The target was an SLH domain-containing protein from Gammaproteobacteria.

Target sequence: MGGKCDVPQYYDIDFPRFDETAQQIAHATGCGIIGDTSLIGAIKPHPVKGYLTRREAVFMAIQGTSLKVTKQEPDTVTVE

Starting nanobody, numbered sequentially along its chain: QVQLVESVGGLVQPGDSLRLSCAASGPDFDRYNFAWFRQVPGKEREFVSHIFTGGASLYADSVEGRFTISRDSAKRTVYLQMNTLAPEDTAAYYCAAQSVDLIPGIEPEDYDSWGQGTLVTVSS

The two are predicted to dock like this:
């Protein structure tokens, strides 16, 4: 894909809320994780561990949840 | 485009282990993510596991802790180690590949190559 969401880094995140997890994935990266935090922010995400692109980290965070990735662009990932 | 061939499955007893392999032929093994899906007749294909090029892996809740996906670039092979098998794991298992040049996803339509499937039966 070749955007800011496709740069790898090491993650070790185990927060109880998706909004905090998404903020940690995206912090200072230029990769935007878009979603209605009033609807999805409190959902408990899957832990995110490993050497992952930011996009891949989002897919790991939503495992076992009702969340889905609904749109993907080089610098953004949309979750609903 | 990669071509995928799964190993022969089998008939096993509850609690047994089985290791499936998926031989990937064609160029650029390292440019693909791989996954396993399974299908019971009359149902849609069910996501089992996905492995990224860097080795990080996703698992369906129903198999996490029991199944392990891995990849070996030297052998151009993807594996699924299935431990503590139960009758509900009975299905045709399919290996799938997804080019990293495309936007990744974990729905069946997000994979551009599929194996023919191999039957795993866990007796009840």
């Amino acid at each position: 894909m070749g955007g800011k969401c496709d740069v790898p880094q090491y993650y070790d995140i185990d927060f109880p809320r998706f909004d905090e997890t998404a903020q940690q994935i995206a912090h200072a990266t230029g990769c935007g994780i878009i979603g209605d935090t009033s609807l999805i922010g409190a959902i408990k995400p899957h832990p995110v561990k490993g050497y992952l692109t930011r996009r891949e980290a989002v897919f790991m965070a939503i495992q076992g949840t009702s969340l889905k990735v609904t749109k993907q662009e080089p610098d953004t990932v949309t979750v609903e | 485009q990669v071509q995928l061939v799964e190993s022969v499955g089998g008939l096993v007893q509850p609690g047994d282990s089985l290791r499936l392999s998926c031989a990937a032929s064609g160029p650029d093994f390292d440019r693909y993510n791989f996954a396993w899906f399974r299908q019971v007749p009359g149902k849609e294909r069910e996501f089992v596991s996905h492995i990224f090029t860097g080795g990080a892996s996703l698992y369906a809740d129903s198999v996490e802790g029991r199944f392990t996906i891995s990849r070996d670039s030297a052998k151009r092979t993807v594996y699924l180690q299935m431990n503590t098998l139960a009758p509900e794991d009975t299905a045709a298992y399919y290996c799938a590949a997804q080019s990293v040049d495309l936007i990744p996803g974990i729905e069946p339509e997000d994979y551009d190559s599929w194996g023919q499937g191999t039957l795993v039966t866990v007796s009840s």

All structures and effects described here were predicted by computation, and none was checked by experiment.

## Mutant 1: L58V/Y59F

The predicted effect of L58V/Y59F, in the binder's CDR2, was negative. Leu58 had rested against the target's Phe59, Met60 and Gln63; the shorter valine kept the last two but no longer reached the aromatic ring. Next door, binder Tyr59 had made a backbone hydrogen bond to target Gln63, which its replacement only grazed. Either loss could have mattered, and the starting design remained the baseline.

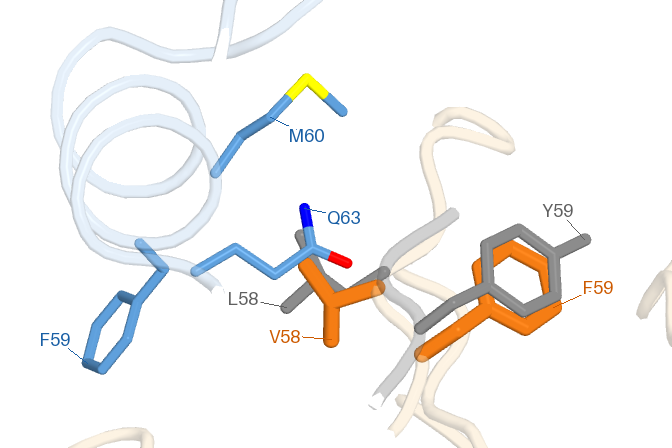
L58V/Y59F beside target Phe59, Met60 and Gln63, with old side chains in gray, new ones in orange and target residues in blue. Dashes in these pictures mark polar contacts in a single prediction; only those that persist from model to model count as bonds in the text.

## Mutant 2: S57A/D101Y

With S57A/D101Y, the modelled interaction got stronger. Binder position 57, in CDR2, only brushed target Met60, whether as serine or alanine. In CDR3, Asp101 had lacked a stable partner, and tyrosine made only glancing contact with target Met1. These marginal contacts did not explain the gain. Both edits were carried into the new baseline.

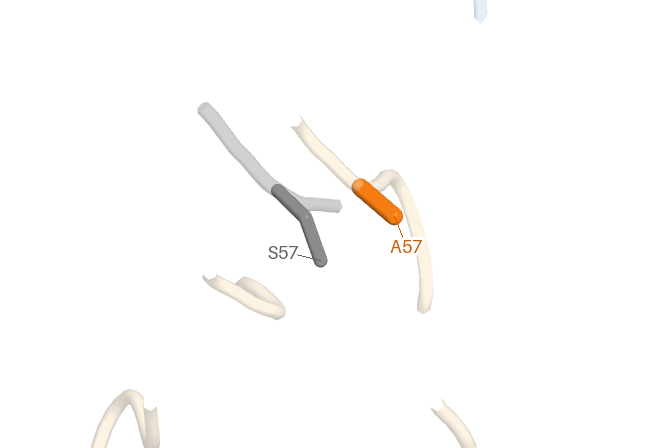
The S57A edit, with no target residue near enough to be drawn.

## Mutant 3: Y101G/P104G

The CDR3 edits Y101G/P104G were predicted to be very harmful. Pro104 had lain against Arg55 and Phe59 on the target's helix, whereas both glycines made only faint contacts. Binder Leu58 also lost target Phe59, and binder Ile103 lost target Gln72, although binder Thr53 gained a hydrogen bond to target Glu56. Two glycines probably left the loop more flexible and with less surface to bury.

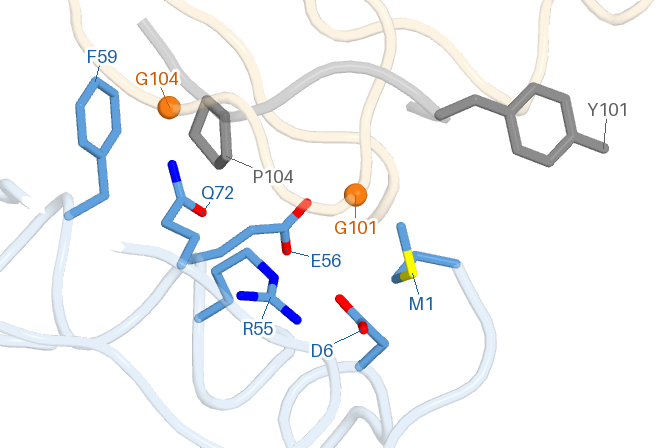
Y101G/P104G with target Met1, Asp6, Arg55, Glu56, Phe59 and Gln72.

## Mutant 4: F52N/I103N

F52N/I103N had a strongly negative predicted effect. In the baseline, Phe52 of CDR2 had covered the target's Leu52, Glu56 and Met60, while Ile103 of CDR3 met target Gln72. The mutant could not be placed reliably on the target, so its contacts were unknown. Exchanging two hydrophobic side chains for small amides plausibly removed much of the incentive to bury this surface.

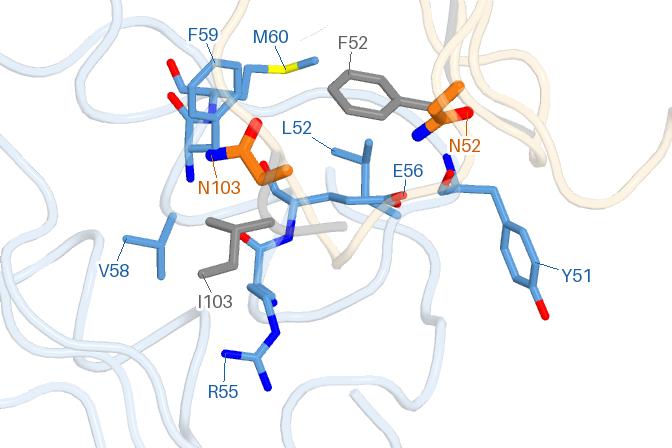
F52N/I103N laid onto the baseline pose, near target residues including Leu52, Glu56 and Met60.

## Mutant 5: A56G/I103A

The modelled interaction got weaker with A56G/I103A. Binder Ala56 had fitted against target Gly50 and Leu52, and without its methyl group only a light touch on Leu52 remained. Binder Ala103 still met target Gln72. Elsewhere, binder Phe52 lost target Leu52 and Met60, and binder Ile106 lost target Phe59. Hydrogen bonds from binder Glu64 to target His46 and from the binder's Pro104 backbone to Gln72 appeared, but seemingly did not repay the lost nonpolar contact.

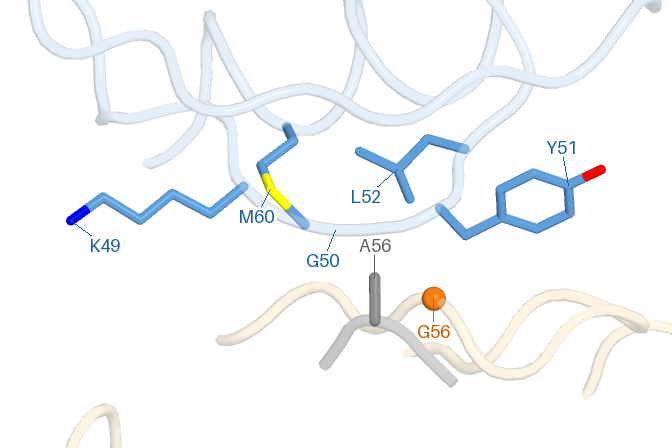
A56G with target Lys49, Gly50, Tyr51, Leu52 and Met60.

## Mutant 6: F52L/A56S

F52L/A56S was predicted to do considerable harm. The binder's Phe52 and Ala56 had both leaned on target Leu52, and no dependable binding arrangement emerged once they were replaced. Leucine kept the hydrophobic character of position 52 but lacked the broad ring, while serine brought a hydroxyl to a largely nonpolar contact. Either could have spoiled the fit.

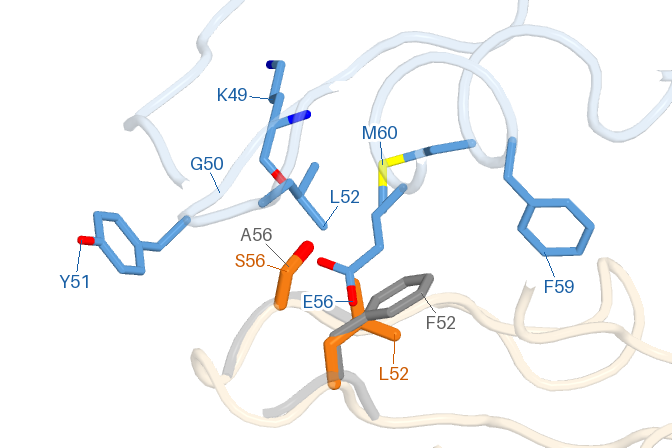
F52L/A56S superimposed on the baseline pose, near target residues including Gly50, Leu52, Glu56 and Met60.

## Mutant 7: G54R/L58F

For G54R/L58F, the predicted effect was negative. Binder Gly54 had scarcely reached target Tyr51, and arginine made fuller contact with both Tyr51 and Pro8 of the target. Phenylalanine at binder position 58, however, lost target Phe59 while keeping Met60 and Gln63. Binder Phe52 also parted from Met60, and binder Ile106 from Phe59. The added contacts apparently counted for less than those surrendered on the helix.

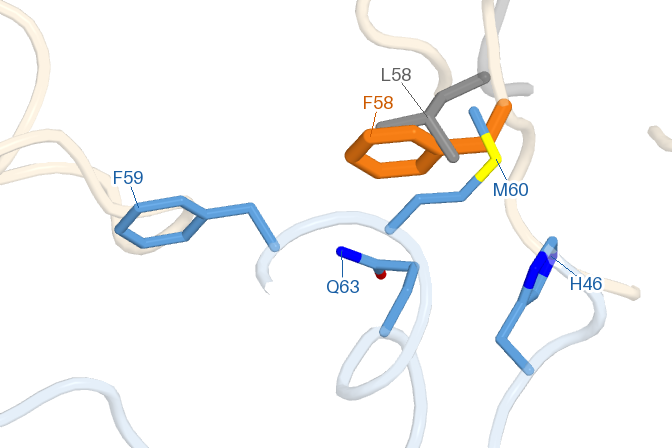
L58F with target His46, Phe59, Met60 and Gln63.

## Mutant 8: G54I/Q98F

G54I/Q98F weakened the modelled interaction. Binder Ile54 settled against target Pro8, Tyr51 and Leu52, while position 98 in CDR3 had no lasting contact before or after. The binder shifted, bringing its Thr53 into contact and hydrogen bonding with target Glu56. Meanwhile its Leu58 and Ile106 lost target Phe59, and its Ile103 lost target Gln72. As with arginine, bulk at position 54 may have drawn the binder away from a better seat.

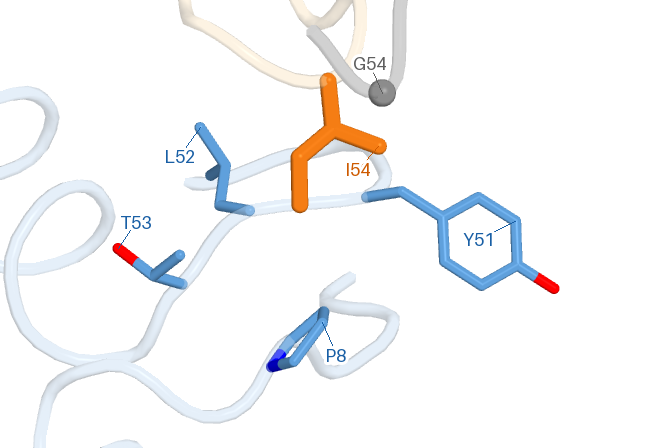
G54I with target Pro8, Tyr51, Leu52 and Thr53.

## Mutant 9: F52H/A56G

The predicted effect of F52H/A56G was severely negative. No trustworthy complex was obtained to compare with the baseline, where both binder residues had pressed on target Leu52. Histidine preserved a flat ring at position 52, but a smaller and more polar one, and glycine removed the neighbouring methyl group. Together they probably covered that leucine poorly.

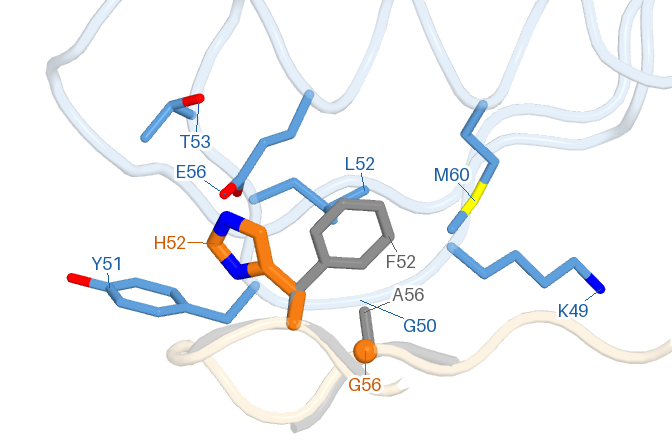
F52H/A56G laid onto the baseline pose, near target residues including Gly50, Leu52, Glu56 and Met60.

## Mutant 10: Y101D/I103P

Y101D/I103P was predicted to be helpful. Where binder Tyr101 had only skimmed target Met1, the restored aspartate formed a backbone-to-backbone hydrogen bond with it. Binder Pro103 kept isoleucine's contact with target Gln72 and added one with Met1. Because Asp101 had made no such bond in the starting design, proline may have held the loop in a suitable shape, though it was not tested alone. This mutant became the baseline, with Ala57 retained.

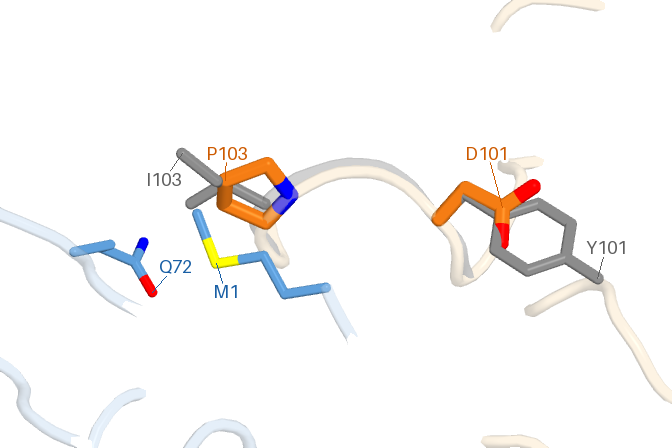
Y101D/I103P with target Met1 and Gln72.

## Mutant 11: L58Y/G105R

With L58Y/G105R, the modelled interaction got much weaker. Binder Leu58 had sat against target Phe59, Met60 and Gln63, with binder Gly105 just at the edge of Phe59. The mutant had no well-defined position on the target. Two larger, more polar side chains may have crowded this hydrophobic patch, and the loop may also have needed glycine's backbone freedom.

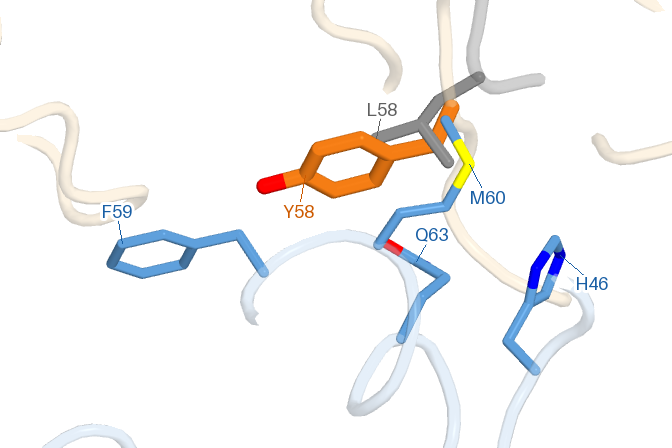
L58Y with target His46, Phe59, Met60 and Gln63.

## Mutant 12: F52I/G105A

F52I/G105A was predicted to be highly harmful. The mutant's placement was too uncertain for contacts to be read. Isoleucine, though hydrophobic, may have been unable to span target Leu52, Glu56 and Met60 as the binder's Phe52 ring had. Even a methyl group at binder position 105, close to target Phe59, could also have contributed.

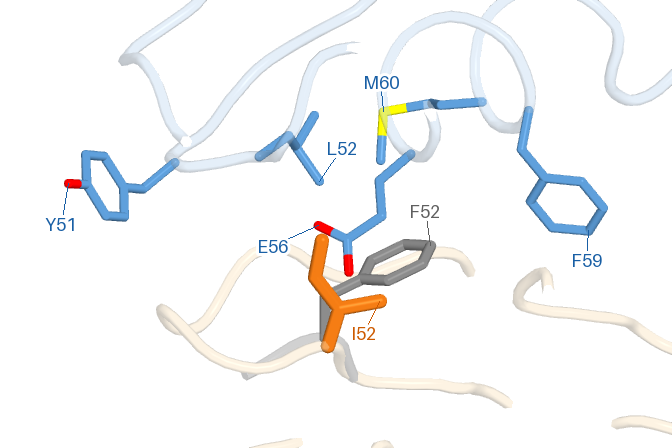
F52I superimposed on the baseline pose, with target Tyr51, Leu52, Glu56, Phe59 and Met60.

## Mutant 13: L58V/V100I

L58V/V100I had a large negative effect in the prediction. Valine at binder position 58 again held target Met60 and Gln63 but lost Phe59. Binder position 100 hardly met target Met1 with either side chain. The repeated loss suggested that leucine's extra reach mattered, although the contacts did not explain why the penalty was so large this time.

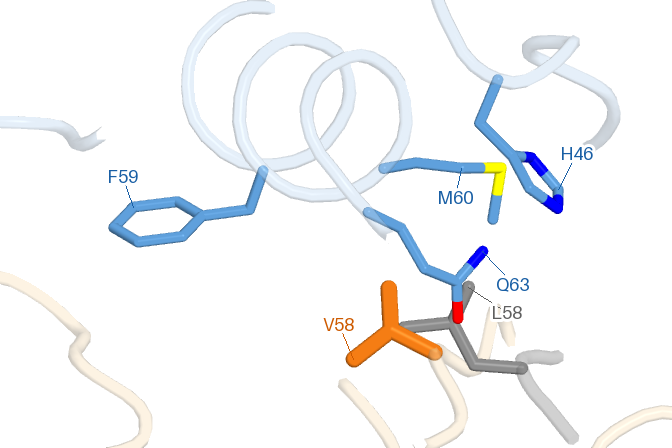
L58V with target His46, Phe59, Met60 and Gln63.

## Mutant 14: L58D/D101E

L58D/D101E greatly weakened the modelled interaction, and no reliable bound structure was found. Aspartate put a charge where binder Leu58 had faced target Phe59 and Met60, and stripping water from a carboxylate there would probably be costly. Whether binder Glu101 could preserve the backbone hydrogen bond with target Met1 remained unknown.

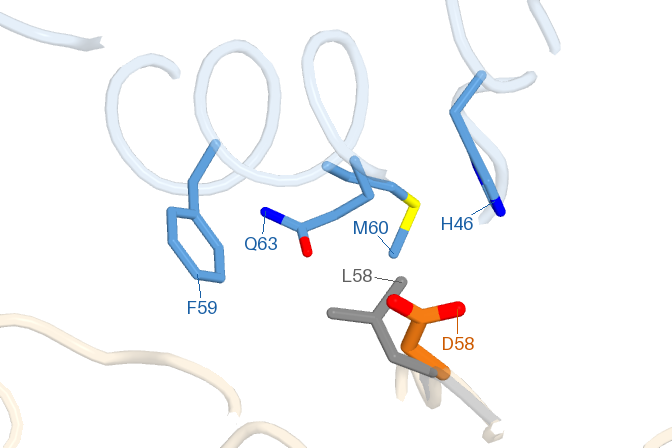
L58D laid onto the baseline pose, with target His46, Phe59, Met60 and Gln63.

## Mutant 15: L102V/P104L

The predicted effect of L102V/P104L was positive. Binder position 102 had no persistent target contact in either form. Binder Leu104 kept proline's contacts with target Arg55, Glu56 and Phe59 and made a backbone hydrogen bond to target Gln72 that the baseline lacked, while binder Pro103 lost its contact with Gln72. Leucine may have fitted the aromatic ring and the aliphatic parts of the charged residues while letting the backbone adjust. Its share of the gain was not isolated, and both edits entered the baseline.

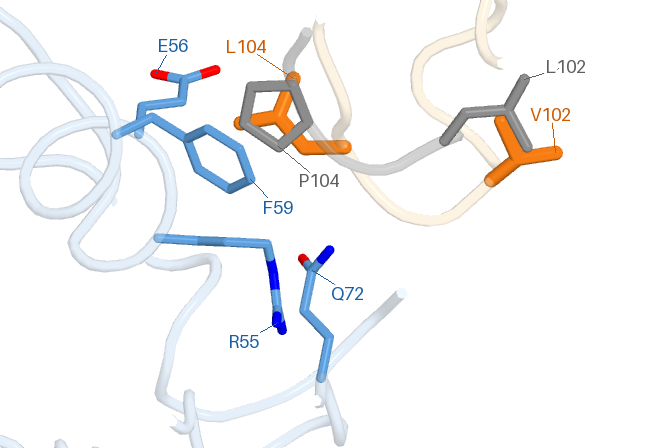
L102V/P104L with target Arg55, Glu56, Phe59 and Gln72.

## Mutant 16: F52H/L104T

F52H/L104T was predicted to be very harmful, and the mutant could not be positioned with confidence. Binder Phe52 had contacted target Leu52 and Glu56, and binder Leu104 had contacted target Arg55, Glu56 and Phe59. Smaller, more polar replacements probably loosened the hold of both CDR2 and CDR3 around the same helix.

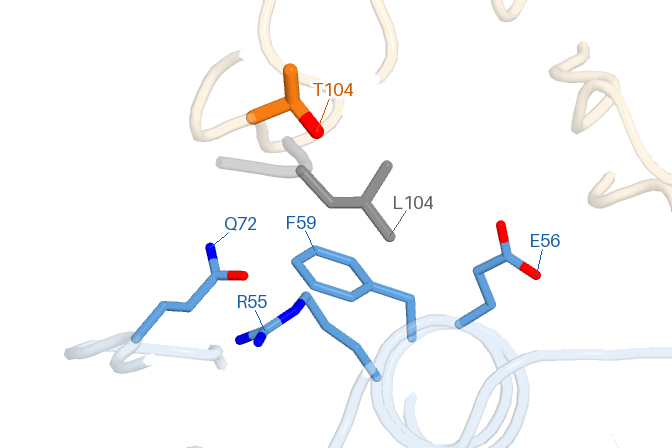
L104T superimposed on the baseline pose, with target Arg55, Glu56, Phe59 and Gln72.

## Mutant 17: L58F/L104I

The modelled interaction became far weaker with L58F/L104I. Phenylalanine at binder position 58 again missed target Phe59. Binder Ile104 kept Phe59 and the backbone hydrogen bond to target Gln72, but lost target Arg55 and Glu56. Binder Glu64 also lost its hydrogen bond to target His46. New contacts of binder Phe47 with target Gln63 and binder Ile106 with Phe59 did not compensate. Both replacements were hydrophobic, which suggested that side-chain shape mattered too.

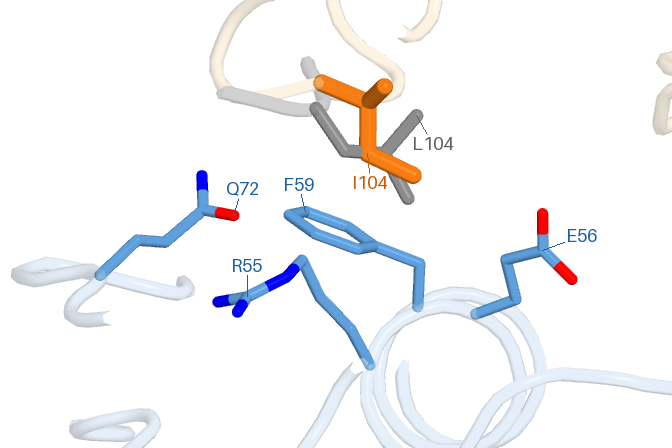
L104I with target Arg55, Glu56, Phe59 and Gln72.

## The final design and the target's preferences

The best design was mutant 15, which differed from the start by S57A/L102V/I103P/P104L. Its modelled interaction was far stronger than that of the starting nanobody, and its interface was predicted with confidence.

Final sequence: QVQLVESVGGLVQPGDSLRLSCAASGPDFDRYNFAWFRQVPGKEREFVSHIFTGGAALYADSVEGRFTISRDSAKRTVYLQMNTLAPEDTAAYYCAAQSVDVPLGIEPEDYDSWGQGTLVTVSS

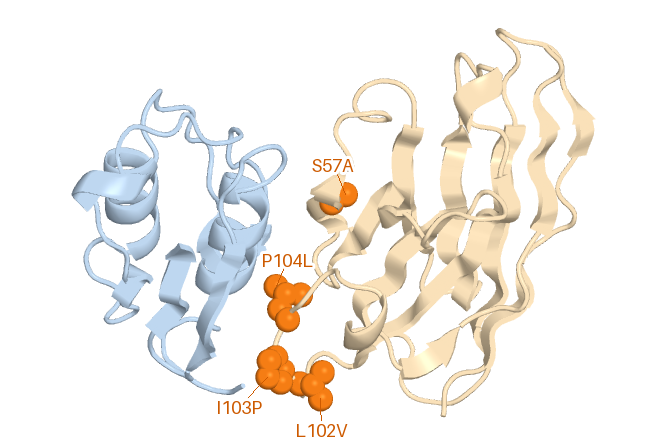
The final complex, with the target in pale blue, the binder in pale orange and side chains that differ from the start as orange spheres.

The predictions favored three well-fitted hydrophobic side chains around the target's helix: binder Phe52 on target Leu52 and Glu56, binder Leu58 on target Phe59, Met60 and Gln63, and binder Leu104 on target Arg55, Glu56 and Phe59. The binder's compact Ala56 and Pro103 extended this surface to target Leu52 and Met1, respectively. Hydrogen bonds came mostly from the binder's backbone, at Tyr59, Asp101 and Leu104, to target Gln63, Met1 and Gln72 in turn, while binder Glu64 bonded to target His46.

Because edits came in pairs, the preferences of single positions remained inferences. The predictions disfavored every mutant that replaced binder Phe52 or Leu58, even with another hydrophobic residue, as well as those that enlarged Gly54 or Gly105, changed Ala56 to glycine or serine, put alanine or asparagine at 103, or put glycine, threonine or isoleucine at 104. They favored keeping a phenyl ring at 52 and leucines at 58 and 104 over gaining new contacts at the expense of the fit around target Phe59.